The target is an ASCH domain-containing protein from Actinomycetes.

Target sequence: MLFDRAAIEGLAAGRVTVAFRRWDAPRVRPGSRMRTAAGVVEVTSVDEVATVTDEDARAAGYESAAKMPDRGSGRLYRIGLRVAGPDPRIALRETADLTDDDRAEIGAALWRMDRVAEVPWTGAFLRLIADNEAVRAVELAERVGLARDVFKRRVRRLKELGLTESLEVGYRLSPRGRAFLEGGDV

Starting minibinder: MSEEEEMKEFAKEILEYFEKKGDEKKVKIAREIIKNGYKPKHPAGYPFYFVFQEYWTYLLEKKKR

Backbone model:
């Protein structure tokens, strides 16, 4: 079960507690867990419903039921959701306490990656990922005019510096990567 | 041209750009790189990365227009 960026943000903030899907049969069960950019998301309930109420639409992150996309065929399921905890790998990277030496070393490494490239790319990639969390790698690659494999290889280099994290779909900045960018607001 | 020399030459270009914008903070950072050279552990290295990225973004967007 996949979530777009708006749903991920809503889940992380506690604003989103349900999702709606059309399926021929349930594809998740109460207790199902998914690793997402918001952490570990757990399914709390799965109920077939006839319609979406405005209250439930707001709990899904929409202004009203009329604003919700209604795509696909099959039975309409109301899926209760909660964030069950942080991803354990995120806890290892949660330290956003970058020393001045860490910042300088990261900046130097990024500079070296850029200086050997035909076009500097590290800053553009970090900003792209920050602004487009959980977007498919093929889509991000198209936006920067690169083959998917080239794009993924470059993001892996950023990941090796501890700046990005791979999601089920796409990427996000790690706490370390976000601290690096936020500390450099000049 | 060495890495340090290449960085110094680019920092001069960046200095001119931010002088015209009147951005004294970024001018100071570029001057530190020109004076001291770029070194991984130099205190100006981290802020210079962002000054560099802002200038490079300007160049790319100028090309689009």
């Amino acid at each position: 079960m996949l979530f777009d960026r708006a749903a991920i943000e809503g889940l992380a903030a506690g604003r989103v507690t349900v999702a709606f899907r059309r399926w021929d049969a349930p594809r998740v069960r109460p207790g199902s867990r998914m690793r997402t950019a918001a952490g570990v998301v757990e399914v709390t309930s799965v109920d077939e419903v006839a319609t979406v109420t405005d209250e439930d639409a707001r709990a899904a992150g929409y202004e009203s039921a009329a604003k919700m996309p209604d795509r696909g065929s099959g039975r309409l399921y109301r899926i209760g959701l909660r964030v069950a905890g942080p991803d354990p790998r995120i806890a290892l990277r949660e330290t956003a306490d970058l020393t001045d030496d860490d910042r300088a070393e990261i900046g130097a490494a990024l500079w070296r990656m850029d200086r050997v490239a035909e076009v500097p790319w590290t800053g553009a990639f970090l900003r792209l990922i920050a602004d487009n969390e959980a977007v498919r790698a093929v889509e991000l690659a198209e936006r920067v005019g690169l083959a998917r494999d080239v794009f993924k290889r470059r993001v892996r280099r950023l990941k090796e510096l501890g700046l990005t994290e791979s999601l089920e779909v796409g990427y996000r900045l790690s706490p370390r990567g976000r601290a690096f960018l936020e500390g450099g607001d000049v | 041209m060495s890495e340090e020399e290449e960085m110094k030459e680019f920092a001069k270009e960046i200095l001119e750009y931010f002088e015209k914008k009147g951005d004294e903070k970024k001018v100071k950072i570029a001057r530190e790189i020109i004076k001291n050279g770029y070194k991984p552990k130099h205190p100006a290295g981290y802020p210079f990365y962002f000054v560099f990225q802002e200038y490079w973004t300007y160049l790319l967007e100028k090309k689009k227009r």

Every structure and change in binding described here is computed, not measured.

We begin with M7I/P40A/K41S. The binder's M7 rests on target W111, P40 brushes target A104 and E105, and K41 leans on target D101. Predicted affinity is essentially unchanged, so the starting design remains the current lead. I7 still meets W111, while the shorter S41 only grazes D101, suggesting that this loop contact contributes little.

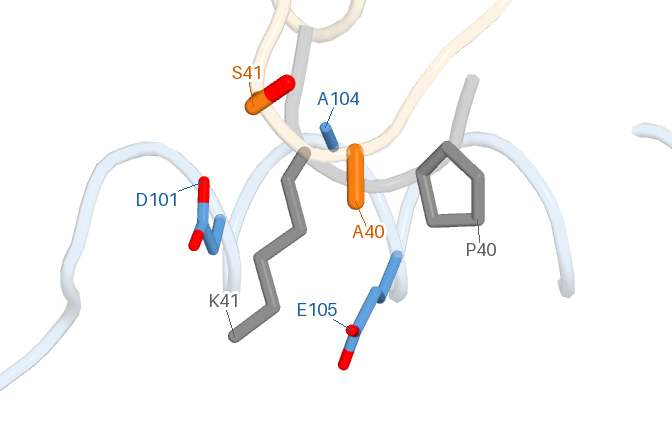
P40A/K41S near target D101, A104 and E105, with the old binder laid onto the new pose, old side chains gray, new ones orange and target residues blue. Here and below, any dashes link polar atoms that lie close in one sampled model; only those that persist from model to model count as bonds in the text.

Next comes E6L/K26L/K41M. Binder E6 forms a salt bridge with target R115, K26 skims target V186, and K41 meets target D101. Predicted affinity is lower, and the variant is dropped. It has no reliable docked structure, so the missing salt bridge is only a possible cause.

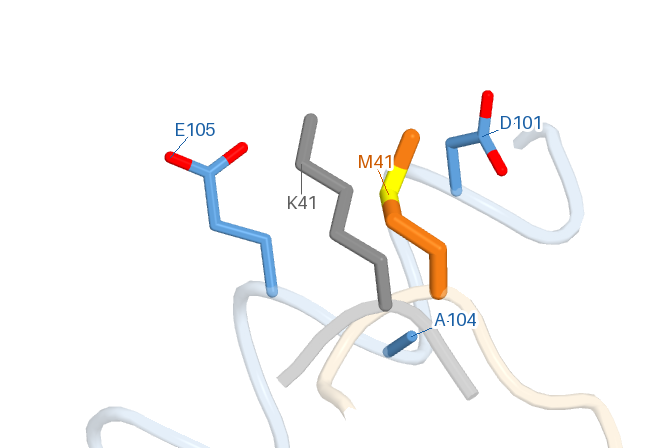
K41M beside target D101, A104 and E105.

Now consider M7W/Y49F/F50Q. M7 touches target W111. In the binder's third helix, Y49 lies against target G107, L110 and F180 and hydrogen-bonds to T122 and the G123 backbone, while F50 covers target F180, L181 and G184. This variant is far inferior by the score and cannot be placed with confidence. Losing the tyrosine hydroxyl or the phenylalanine ring could hurt, as could extra bulk at position 7.

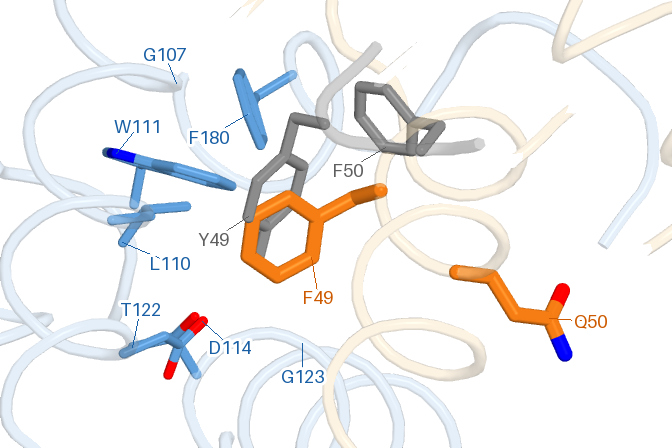
Y49F/F50Q among target residues including L110, T122, G123 and F180.

In K41R/P47L/L60A, the outgoing residues touch target D101, V186 (lightly) and V119, respectively. Predicted affinity holds about steady, and the current lead stays. R41 gains a salt bridge to D101 and L47 settles on V186, but A60 loses V119. Gains and losses may cancel.

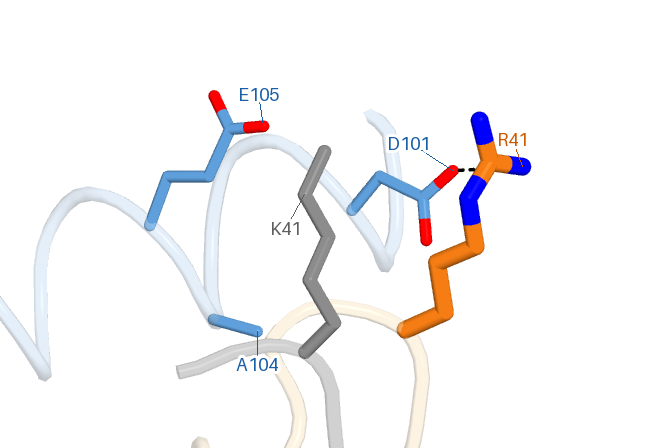
K41R with target D101, A104 and E105.

K41N/Y49V/Q53Y replaces the lysine on target D101, the tyrosine bonded to target T122 and G123, and a glutamine that hydrogen-bonds to target D114. Predicted affinity decreases sharply. No dependable pose emerges, but valine presumably cannot supply tyrosine's reach or hydrogen bonds.

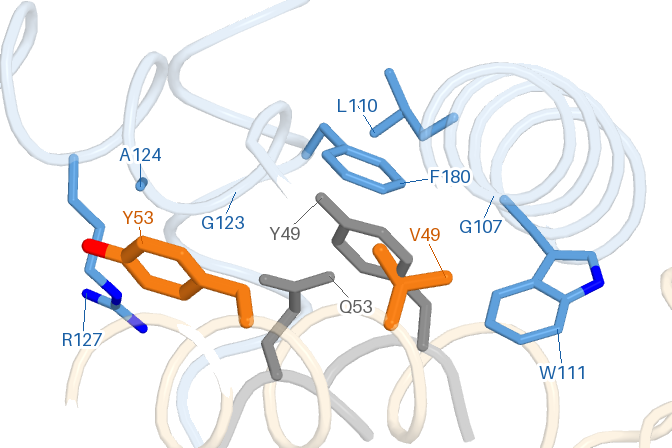
Y49V/Q53Y near target L110, W111, G123, R127 and F180.

What about E3D/H42A/F52S? Binder E3 pairs with target R112, H42 grazes target A104, and F52 sits on target W111. The modelled interface improves, and this becomes the current lead. D3 makes its salt bridge with target R115 instead, while A42 and S52 make no lasting contact. The new pairing or reduced bulk beside W111 might help, but we cannot separate them.

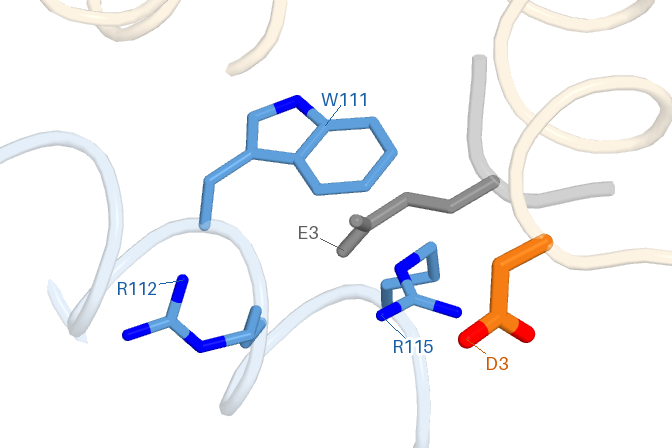
E3D beside target W111, R112 and R115.

On this background, M7I alone changes the binder's first-helix residue touching target W111. It is predicted to diminish binding greatly, so methionine stays. Isoleucine branches close to the backbone and may fit poorly in this setting, though there is no trustworthy pose to check.

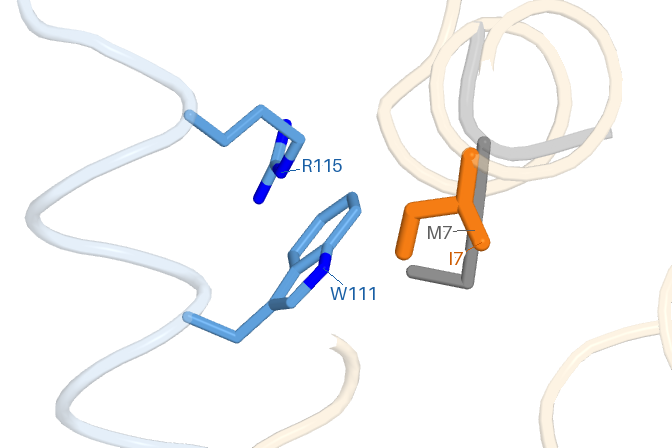
M7I near target W111 and R115, with the variant laid onto the earlier design's pose.

M7L/P40F/Y49T alters that same methionine, a proline now resting on target A104 and A108, and the tyrosine bonded to target T122 and G123. Predicted affinity is much lower, and the binder's placement is uncertain. Losing Y49 is again a plausible cause, though not an isolated one.

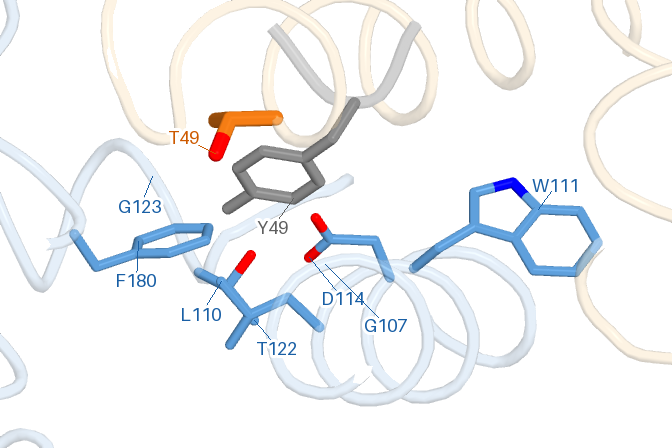
Y49T among target residues including L110, T122, G123 and F180.

We turn to D3E/G45A/P47L. Binder D3 pairs with target R115, G45 has no regular partner, and P47 just reaches target V186. Predicted affinity increases, and all three substitutions carry forward. E3 returns to target R112, A45 brushes target A104, and L47 lies against V186. Binder Y46 and S52 gain hydrogen bonds to target R103 and W111, respectively, while P40 loosens its hold. Better hydrophobic coverage and alanine's preference for helices may together seat the third helix better.

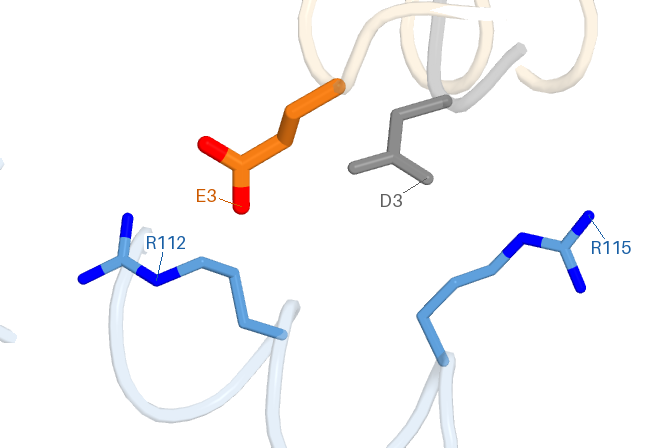
D3E with target R112 and R115.

M7I is now tried on this current lead, where methionine still contacts target W111. Predicted affinity is far higher, and I7 is kept. It touches both W111 and R115 of the target, and binder Y38 shifts from target A108 onto W111. The same substitution has given opposite results with and without D3E/G45A/P47L, so its fit probably depends on how the surrounding binder sits.

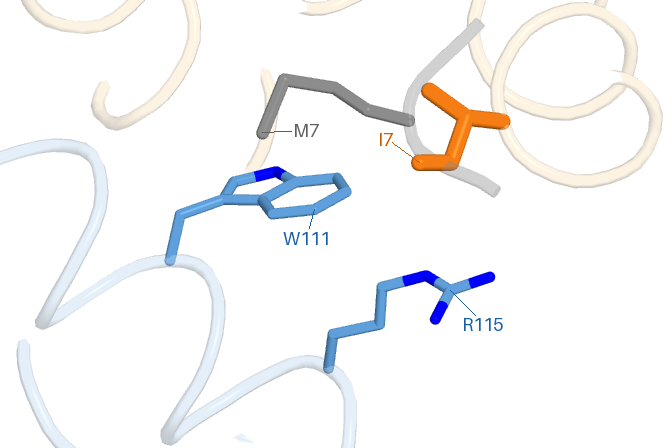
M7I beside target W111 and R115.

In Y38F/K41S/W56F, the old Y38 touches target W111, K41 skims target A104, and W56 spans target W111, D114, R115 and P120. The modelled interface deteriorates markedly. F38 keeps W111 and adds target A108, but F56 retains only P120, S41 has no steady partner, and binder S52 loses its hydrogen bond. The smaller ring at position 56 is a likely contributor.

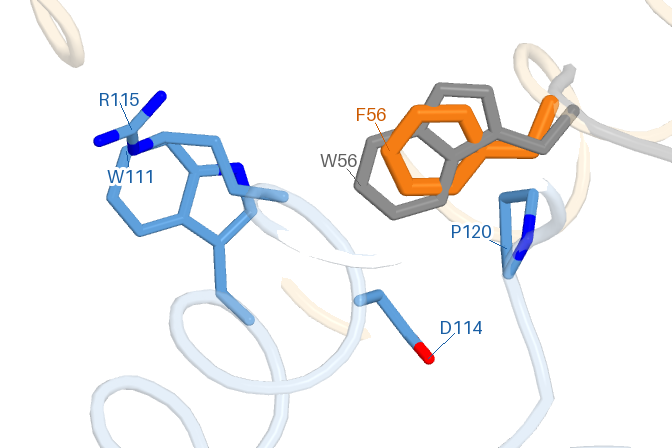
W56F with target W111, D114, R115 and P120.

Next is K25Y/A42L/L60R. Binder K25 now has no stable contact, A42 grazes target A104, and L60 rests on target V119. The variant is inferior by the score. Y25 and L42 add no contacts, R60 merely brushes target V119 and P120, and binder I7 leaves target R115. A charged side chain probably suits this nonpolar target loop less well than leucine.

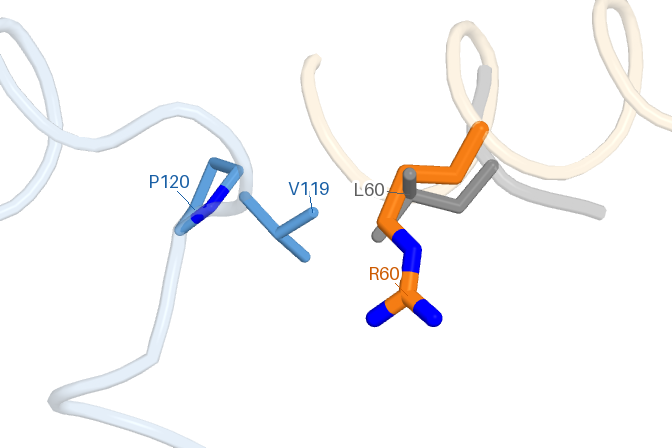
L60R near target V119 and P120.

K28E/S52A/E61K reverses two charges that have no regular target partners and replaces the serine bonded to target W111. Predicted affinity decreases steeply. A52 still touches W111, but without the hydrogen bond. That loss may matter, though the contacts alone do not explain so large a drop.

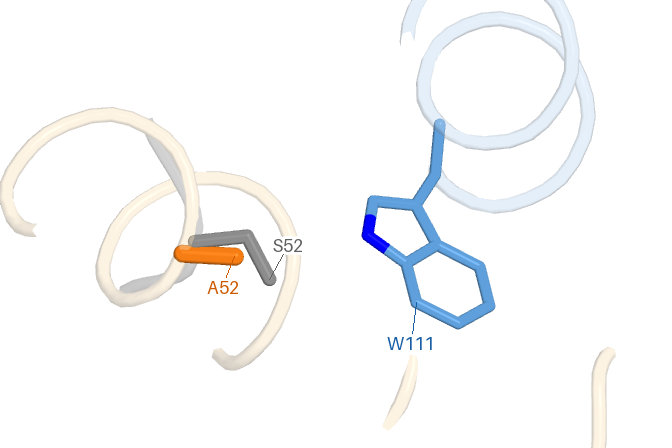
S52A beside target W111.

Y38F/P40A/S52A changes two binder residues contacting target W111, plus the proline skimming target A104, E105 and A108. Predicted affinity is lower than for the current lead. F38 spreads over target A108, W111 and R112, but A40 disengages and A52 hardly reaches W111. Binder E3 and I7 also lose target R115. The missing serine hydroxyl is again a suspect.

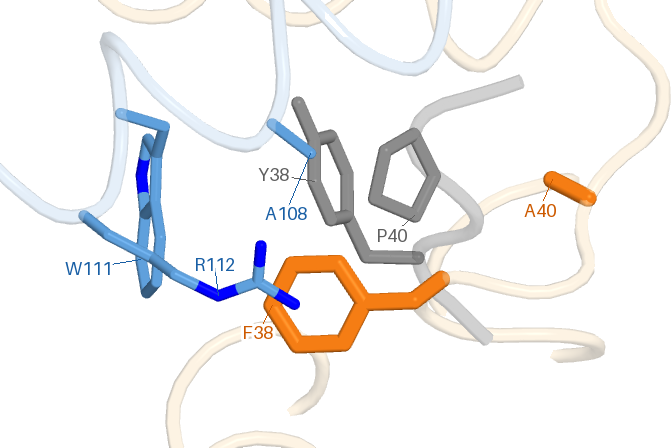
Y38F/P40A near target A108, W111 and R112, with the old binder laid onto the new pose.

Now take W56F alone, replacing the tryptophan across target W111, D114, R115 and P120. It is predicted to diminish binding severely, and W56 stays. Only the P120 contact survives at this position, suggesting that it takes the broad indole ring to bridge the target's helix and adjoining loop.

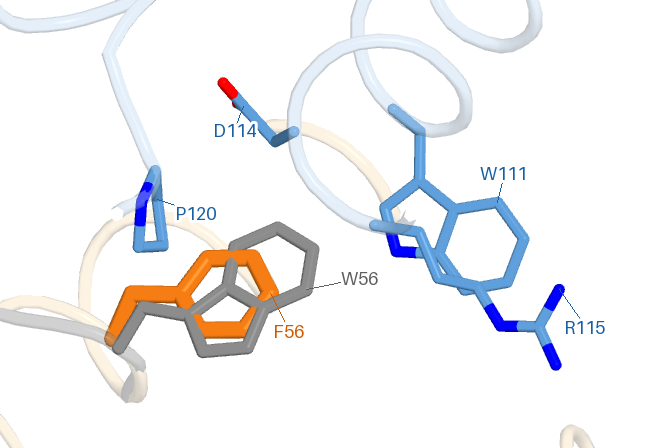
The single substitution W56F among target W111, D114, R115 and P120.

E6F/K41R/Y49W replaces the glutamate paired with target R115, the lysine grazing target A104, and the tyrosine bonded to target T122 and G123. By the score, it is far inferior to the current lead. F6 lies on target W111 and R115, and R41 pairs with target E105. W49 extends to target L126 and L181 and keeps the T122 bond, but loses the one to G123. Both binder salt bridges to R115, from E3 and E6, disappear. Extra packing apparently cannot make up for these polar interactions.

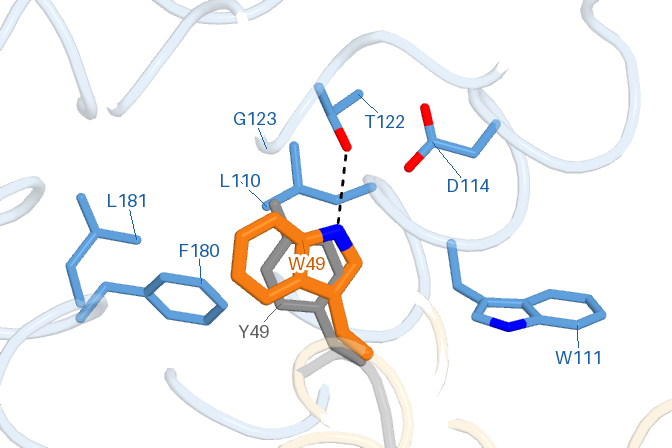
Y49W near target L110, T122, G123, F180 and L181, with the old binder laid onto the new pose.

The best design overall carries M7I/H42A/G45A/P47L/F52S. Its interface is confidently modelled, and its predicted affinity is far higher than at the start.

Final sequence: MSEEEEIKEFAKEILEYFEKKGDEKKVKIAREIIKNGYKPKAPAAYLFYFVSQEYWTYLLEKKKR

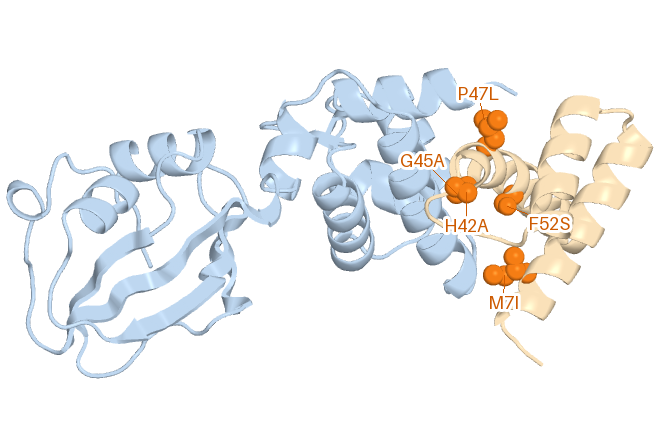
The final complex, with the target pale blue, the binder pale orange and side chains that differ from the start as orange spheres.

So what does this target want? The predictions favor a third helix rich in aromatic residues. Binder Y46, Y49 and F50 gather around target F180, with Y49 also bonding to target T122 and G123, while W56 reaches from target W111 to P120. Binder L47 and L60 supply nonpolar partners for target V186 and V119, and Q53 hydrogen-bonds to target D114.

They also favor surrounding target W111 with binder I7, F10, Y38 and F48, offering it a small hydrogen-bonding partner in S52, and meeting target R115 with acidic residues at positions 3 and 6. Isoleucine at position 7 helps only in a suitable background.

The clearest thing to avoid is shrinking W56 to phenylalanine. The predictions also disfavor replacing Y49 or E6, removing the S52 hydroxyl, and putting arginine at position 60, although each of those lessons comes from variants with several substitutions.